Researcher: The target is bacterial large ribosomal subunit protein bL21: MSKEYAVINAGSKQYVVSQGDILRIETVGKEKGEEITFTPIAIKNGDLLVTDKEVLKDKSVKGTVVRNGRAKKIVVFKMKRRKDERKKRGHRQNFTEVKITGIA

The starting nanobody, numbered sequentially, is: QVKLEESGGGLVQAGRSLRLSCAASEHLSSFLLMGWFRQAPGKERESVAVIVTEDGITSYADSVKGRFTISRDNAKKTLYLQMNSLKPEDTAVYYCAAWGRRPGRESSWGQGTQVTVSS

Here is the predicted structure of the unmutated complex.
Amino acid sequence: MSKEYAVINAGSKQYVVSQGDILRIETVGKEKGEEITFTPIAIKNGDLLVTDKEVLKDKSVKGTVVRNGRAKKIVVFKMKRRKDERKKRGHRQNFTEVKITGIA
Amino acid sequence: QVKLEESGGGLVQAGRSLRLSCAASEHLSSFLLMGWFRQAPGKERESVAVIVTEDGITSYADSVKGRFTISRDNAKKTLYLQMNSLKPEDTAVYYCAAWGRRPGRESSWGQGTQVTVSS
């Protein structure tokens, strides 16, 4: 655990990442091969832990889009007690898969 | 599923102290990083105090340095925030957060505990 890592905001969620990590995030409207930049909320490098917003605004975490996709979550079969209405509900989440290329 | 549960919030007069607790469903060594964040009405959630579980290195927001102390009790699976010399601007919902060791894992968050500091 002496390797550098960062906590990033990606959409509505936060992730711990290091160079080389692959993660799925909420879609960002970028195509495969494009660079994406995240602003970290924390960086750990050796004995140094940086959480000061003013220092972090000059830092970045870079990634490359590996692919975009749409995950189909569990289809929830929902039936009202009346037999005249049946609904299948699919939860679809667009995602972007990103490989983290560096923390600077 | 990691569960985090905060407690210890409440209404307190300025200048007084409060200790927040965050009970985890797992041993704290299973996390890489834990911390306290807060969100005041109309503001974005901000980092208050963060601790690296392996080496105990901490970092604090400038606004709380010298007043707040993050600590933990591994036997009780509990993270603490000791808040001394409280000010009205510390009024917020305080959240406990933890990040696992696996790459790409999203954060785990508690439901939050309200801290209100009156004059």
């Amino acid at each position: 655990m002496s390797k550098e890592y960062a906590v990033i905001n990606a959409g509505s969620k936060q992730y711990v990442v290091s160079q080389g990590d692959i993660l799925r995030i909420e879609t960002v409207g970028k195509e495969k091969g494009e660079e994406i930049t995240f602003t970290p909320i924390a960086i750990k490098n050796g004995d140094l832990l940086v959480t000061d917003k003013e220092v972090l605004k000059d830092k970045s975490v870079k990634g490359t889009v590996v692919r975009n996709g749409r995950a189909k979550k569990i289809v929830v079969f929902k039936m009202k007690r009346r037999k005249d209405e049946r609904k299948k509900r699919g939860h679809r989440q667009n995602f972007t898969e990103v490989k983290i290329t560096g923390i600077a | 599923q990691v569960k985090l549960e905060e407690s210890g919030g409440g209404l307190v007069q300025a200048g007084r102290s409060l200790r927040l607790s965050c009970a985890a469903s797992e041993h704290l060594s299973s996390f890489l990083l834990m911390g306290w964040f807060r969100q005041a009405p109309g503001k974005e959630r901000e980092s208050v105090a963060v601790i690296v579980t392996e080496d105990g290195i901490t970092s604090y927001a400038d606004s709380v340095k010298g007043r707040f102390t993050i600590s933990r009790d591994n036997a009780k699976k509990t993270l603490y925030l000791q808040m001394n010399s409280l000010k009205p601007e510390d009024t917020a919902v305080y959240y406990c957060a933890a990040w696992g060791r696996r790459p790409g894992r999203e954060s785990s968050w508690g439901q939050g505990t309200q801290v209100t500091v009156s004059s």

Modeller: All structures and binding changes here are computed predictions, not laboratory measurements.

Researcher: Take Glu54Asp with Asp55His in the binder's CDR2. Gain, loss or neutral?

Modeller: Glu54 has no steady contact, while Asp55 forms a salt bridge with target Lys44, near target Asp47. A predicted loss. The model cannot place this design confidently, perhaps because histidine lacks the negative charge that suits Lys44.

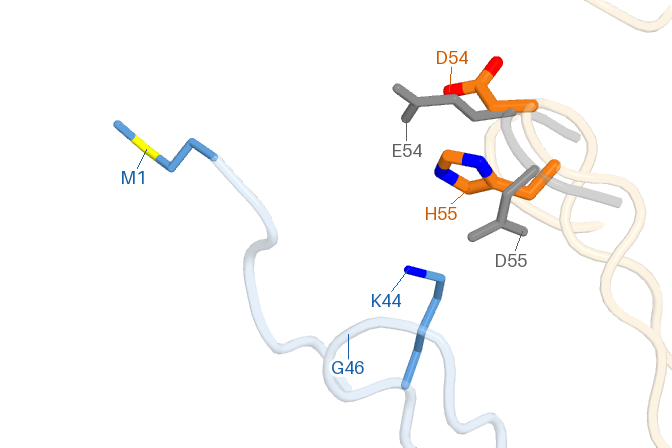
Glu54Asp and Asp55His near target Lys44 and Gly46, with old side chains gray, new ones orange and target residues blue. The close-ups each come from a single predicted structure, whose polar contacts are dashed; the text goes by what most predictions agree on, which may be fewer bonds.

Researcher: Would you expect Val52Leu with Arg105Leu to help?

Modeller: Val52 in CDR2 rests against target Lys44 and Leu49; Arg105 in CDR3 grazes target residues 14–16. No, they should greatly hinder engagement. No reliable pose emerges. Leucine may crowd position 52, though either mutation could be responsible.

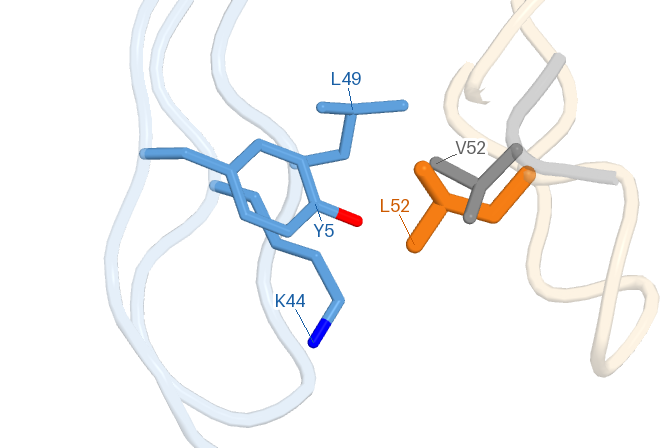
Val52Leu with target Tyr5, Lys44 and Leu49.

Researcher: Does Val50Thr with Ile57His improve, impair or maintain binding?

Modeller: Both are in CDR2 and touch target Leu49, with Val50 also meeting Thr51 and Ile57 meeting Asp47. Binding is predicted to be greatly impaired. The pose is uncertain, but more polar side chains plausibly cover Leu49 poorly.

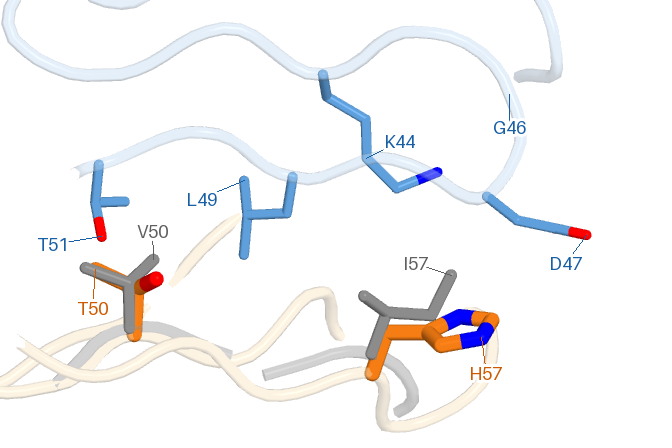
Val50Thr and Ile57His, overlaid on the earlier pose, with target Asp47, Leu49 and Thr51.

Researcher: How would you label Ser107Glu in CDR3?

Modeller: Ser107 hydrogen-bonds to target Gln14 through both backbone and side chain. A predicted loss. The complex becomes uncertain; glutamate may be too long to replace that hydroxyl.

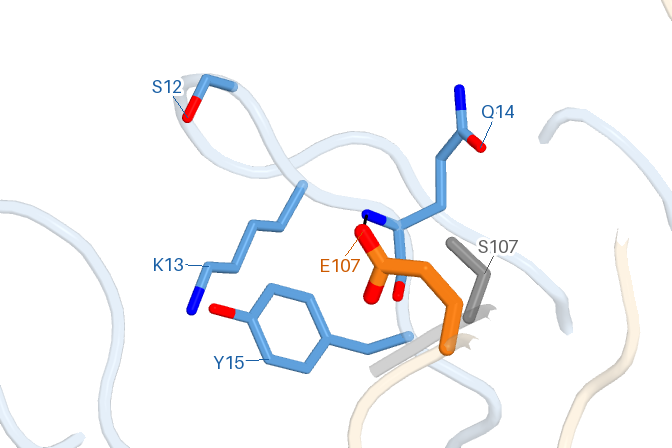
Ser107Glu with target Lys13, Gln14 and Tyr15.

Researcher: Should Ser107Met help?

Modeller: It replaces the same partner of target Gln14. No, it should hinder engagement. Again there is no dependable pose. With charged and nonpolar replacements both faring worse, serine's small size and hydroxyl seem to matter.

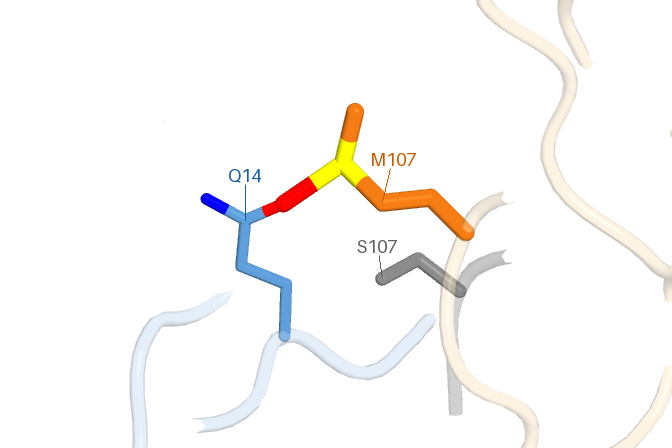
Ser107Met with target Gln14.

Researcher: What is your estimate for Leu32Phe with Ser59Phe?

Modeller: Leu32 in CDR1 contacts target Tyr5 and Val16. Ser59 in CDR2 touches target Leu49 and hydrogen-bonds to Thr51. Binding is likely much impaired. No trustworthy pose results. Either ring could crowd the interface, and Phe59 lacks the hydroxyl.

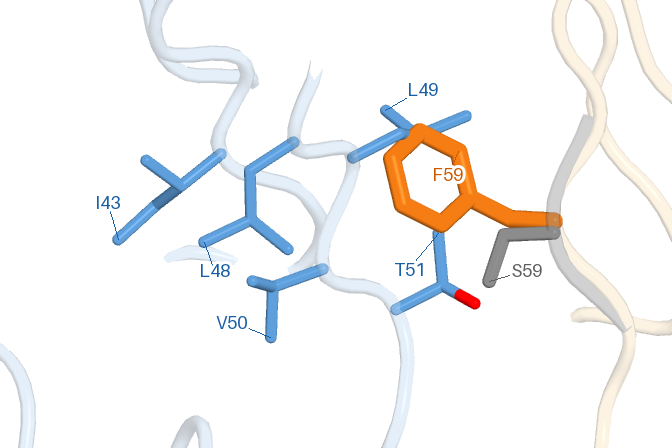
Ser59Phe, overlaid on the earlier pose, with target Leu49, Val50 and Thr51.

Researcher: Is Glu106Pro in CDR3 a gain, a loss or neutral?

Modeller: Glu106 lies against target Lys13 and Tyr15, forming a salt bridge with the lysine. A predicted gain, making this the baseline. Proline keeps both neighbours, although the salt bridge goes, as does binder Gly104's backbone hydrogen bond to target Val16. The contacts don't explain the gain; proline may stiffen the loop favorably.

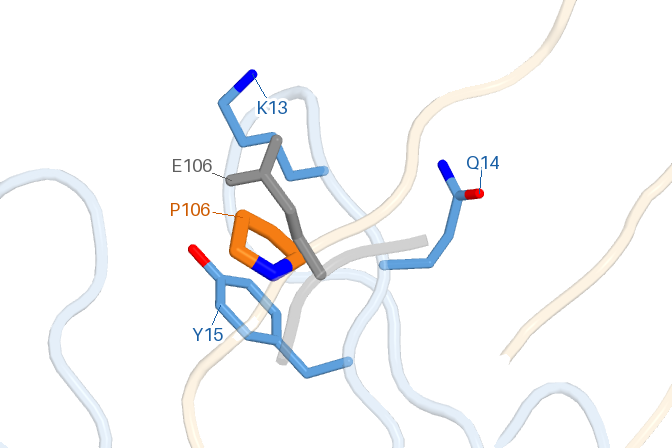
Glu106Pro with target Lys13, Gln14 and Tyr15.

Researcher: Would Leu32Ile help that baseline?

Modeller: Leu32 now leans on target Tyr5. No, it should hinder engagement, so leucine stays. Isoleucine reaches both Tyr5 and Val16, which leaves the decline unexplained.

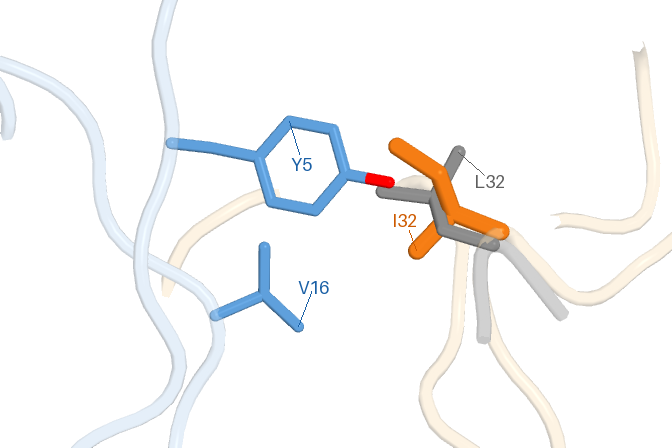
Leu32Ile with target Tyr5 and Val16.

Researcher: How do you expect Ser59Asn with Ser108Trp to affect binding?

Modeller: Ser59 meets target Leu49 and bonds to Thr51; Ser108 in CDR3 only brushes target Ser12 and Gln14. They likely impair it severely. The placement is unreliable. Asparagine may miss serine's hydrogen bond, or tryptophan may not fit.

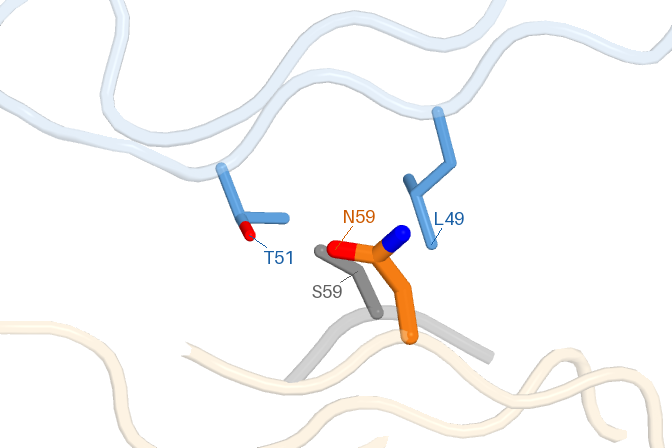
Ser59Asn, overlaid on the earlier pose, with target Leu49 and Thr51.

Researcher: Which label fits Trp99Phe with Gly104Leu, both in CDR3?

Modeller: Trp99 covers target Val7, Gln14 and Val16, while Gly104 hardly reaches target Tyr15 and Leu23. A predicted gain, and the new baseline. Phe99 keeps Val7 and Gln14, and Leu104 settles against target Asp21 and Leu23. Binder Ser107 adds packing and a hydrogen bond with Gln14, while Leu32 leaves Tyr5. New hydrophobic contact and a smaller ring could each contribute.

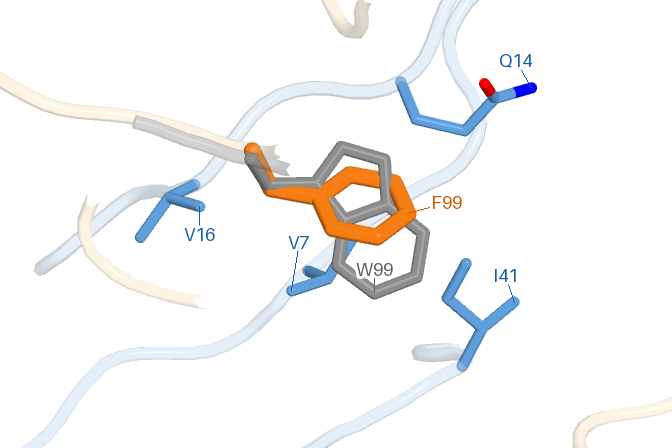
Trp99Phe with target Val7, Gln14, Val16 and Ile41.

Researcher: Would you expect Ile57Leu to help?

Modeller: Ile57 sits against target Asp47 and Leu49. No, predicted engagement is about the same, and the baseline stands. Leucine keeps both contacts, suggesting either aliphatic shape serves. Binder Asp55 no longer lies near the like-charged Asp47, without evident benefit.

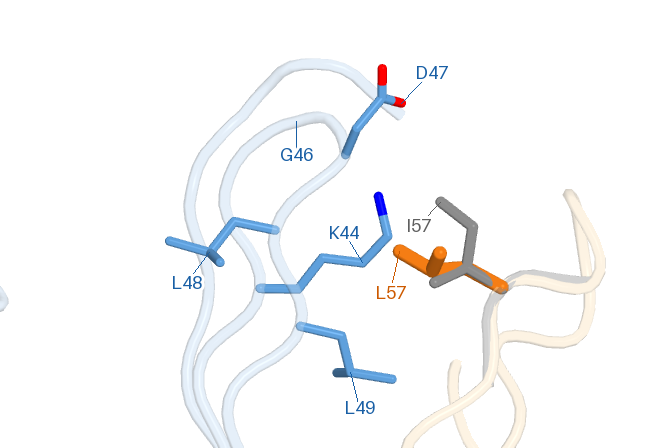
Ile57Leu with target Lys44, Asp47 and Leu49.

Researcher: Does Phe99Leu improve, impair or maintain binding?

Modeller: Phe99 contacts target Val7 and Gln14. It likely impairs binding greatly. The model finds no convincing pose. An aromatic face probably fills this site better than leucine does.

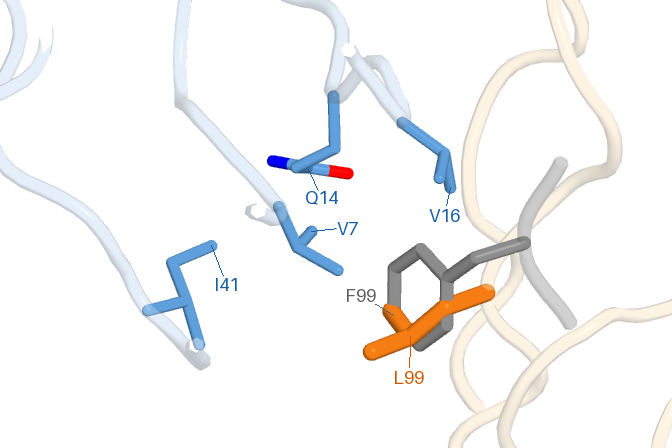
Phe99Leu with target Val7, Gln14, Val16 and Ile41.

Researcher: Phe99Trp with Pro106Glu: gain, loss or neutral?

Modeller: Phe99 lies on target Val7 and Gln14, and Pro106 on Lys13 and Tyr15. A large predicted loss. Yet tryptophan adds Tyr15 and Val16, glutamate restores the salt bridge, and binder Leu32 replaces Leu33 against target Tyr5. Those contacts don't account for it. Leu104 remains, so the baseline's advantage seems to need Phe99, Pro106 or both.

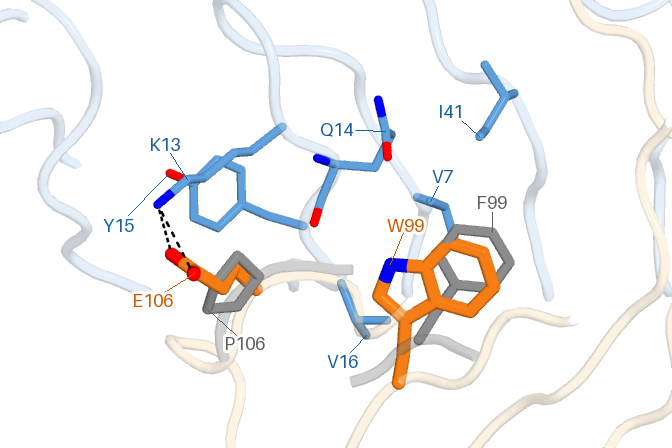
Phe99Trp and Pro106Glu with target Val7, Lys13, Gln14, Tyr15 and Val16.

Researcher: Should Ile57Leu with Ser107Phe help?

Modeller: Ile57 touches target Asp47 and Leu49; Ser107 nestles against target Gln14 and hydrogen-bonds to it. No, they should strongly hinder engagement. Leu57 adds target Lys44, while Phe107 keeps the packing and backbone pairing but loses the hydroxyl's bonds. Since Ile57Leu alone was neutral, Ser107Phe is the probable cause.

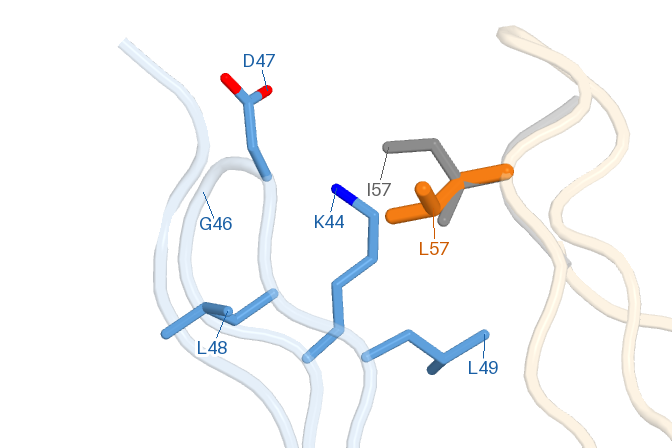
Ile57Leu with target Lys44, Asp47 and Leu49.

Researcher: What is your estimate for Leu32Ile with Arg105Glu?

Modeller: Leu32 now contacts target Val16, and Arg105 skims target Gln14 and Tyr15. Binding likely improves, and this becomes the baseline. Ile32 meets target Tyr5, while Glu105 stays peripheral. Binder Phe37 gains target Ile41, and binder Val50 loses Leu49. Negative charge may suit this lysine-rich target, but Leu32Ile's earlier loss came on a different baseline, so neither mutation can take sole credit.

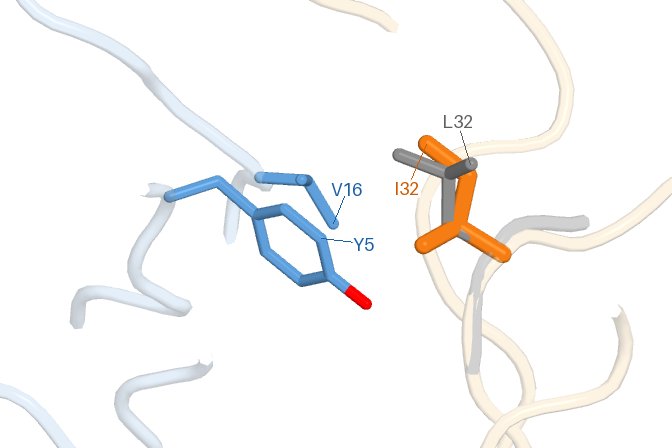
Leu32Ile with target Tyr5 and Val16.

Researcher: How would you label Leu33Trp with Thr58Trp?

Modeller: Leu33 in CDR1 presses against target Tyr5 and Val7; Thr58 in CDR2 scarcely meets target Leu49. A large predicted loss. The pose is unresolved, though either bulky ring might push the surfaces apart.

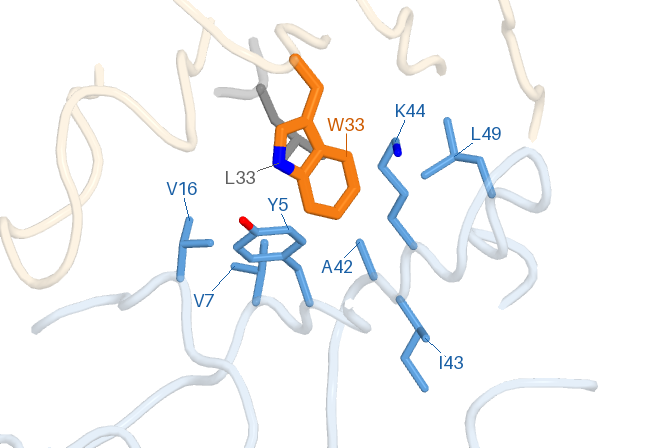
Leu33Trp with target Tyr5, Val7, Val16 and Leu49.

Researcher: Which design is best overall?

Modeller: The one carrying Leu32Ile, Trp99Phe, Gly104Leu, Arg105Glu and Glu106Pro. It has a confidently modelled interface and far better predicted binding than the start: QVKLEESGGGLVQAGRSLRLSCAASEHLSSFILMGWFRQAPGKERESVAVIVTEDGITSYADSVKGRFTISRDNAKKTLYLQMNSLKPEDTAVYYCAAFGRRPLEPSSWGQGTQVTVSS

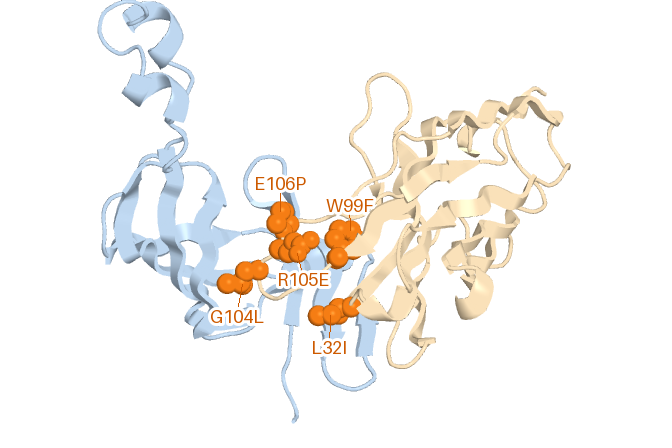
The final complex, with target pale blue, binder pale orange and mutated side chains as orange spheres.

Researcher: What does this target want from a binder?

Modeller: The predictions favor hydrophobic cover for its strands: binder Ile32 and Leu33 on target Tyr5, an aromatic Phe99 on Val7, Gln14 and Ile41, Leu104 on Leu23, and Pro106 against Lys13 and Tyr15. In CDR2, they favor Val50, Val52 and isoleucine or leucine at 57 around target Leu49 and Thr51.

The modelled polar anchors are binder Ser107 and framework Trp109 on target Gln14, Ser59 on Thr51, Asp55 on Lys44, and framework Glu44 on Lys53. Support is clearest for keeping serine at 107 and a ring at 99; most other preferences rest on paired mutations or contacts alone. The predictions argue against larger residues at 107 and, more tentatively, bulky rings at 32, 33, 58, 59 or 108 and polar replacements at 50 or 57. Extra contacts or a salt bridge do not by themselves mean better predicted binding.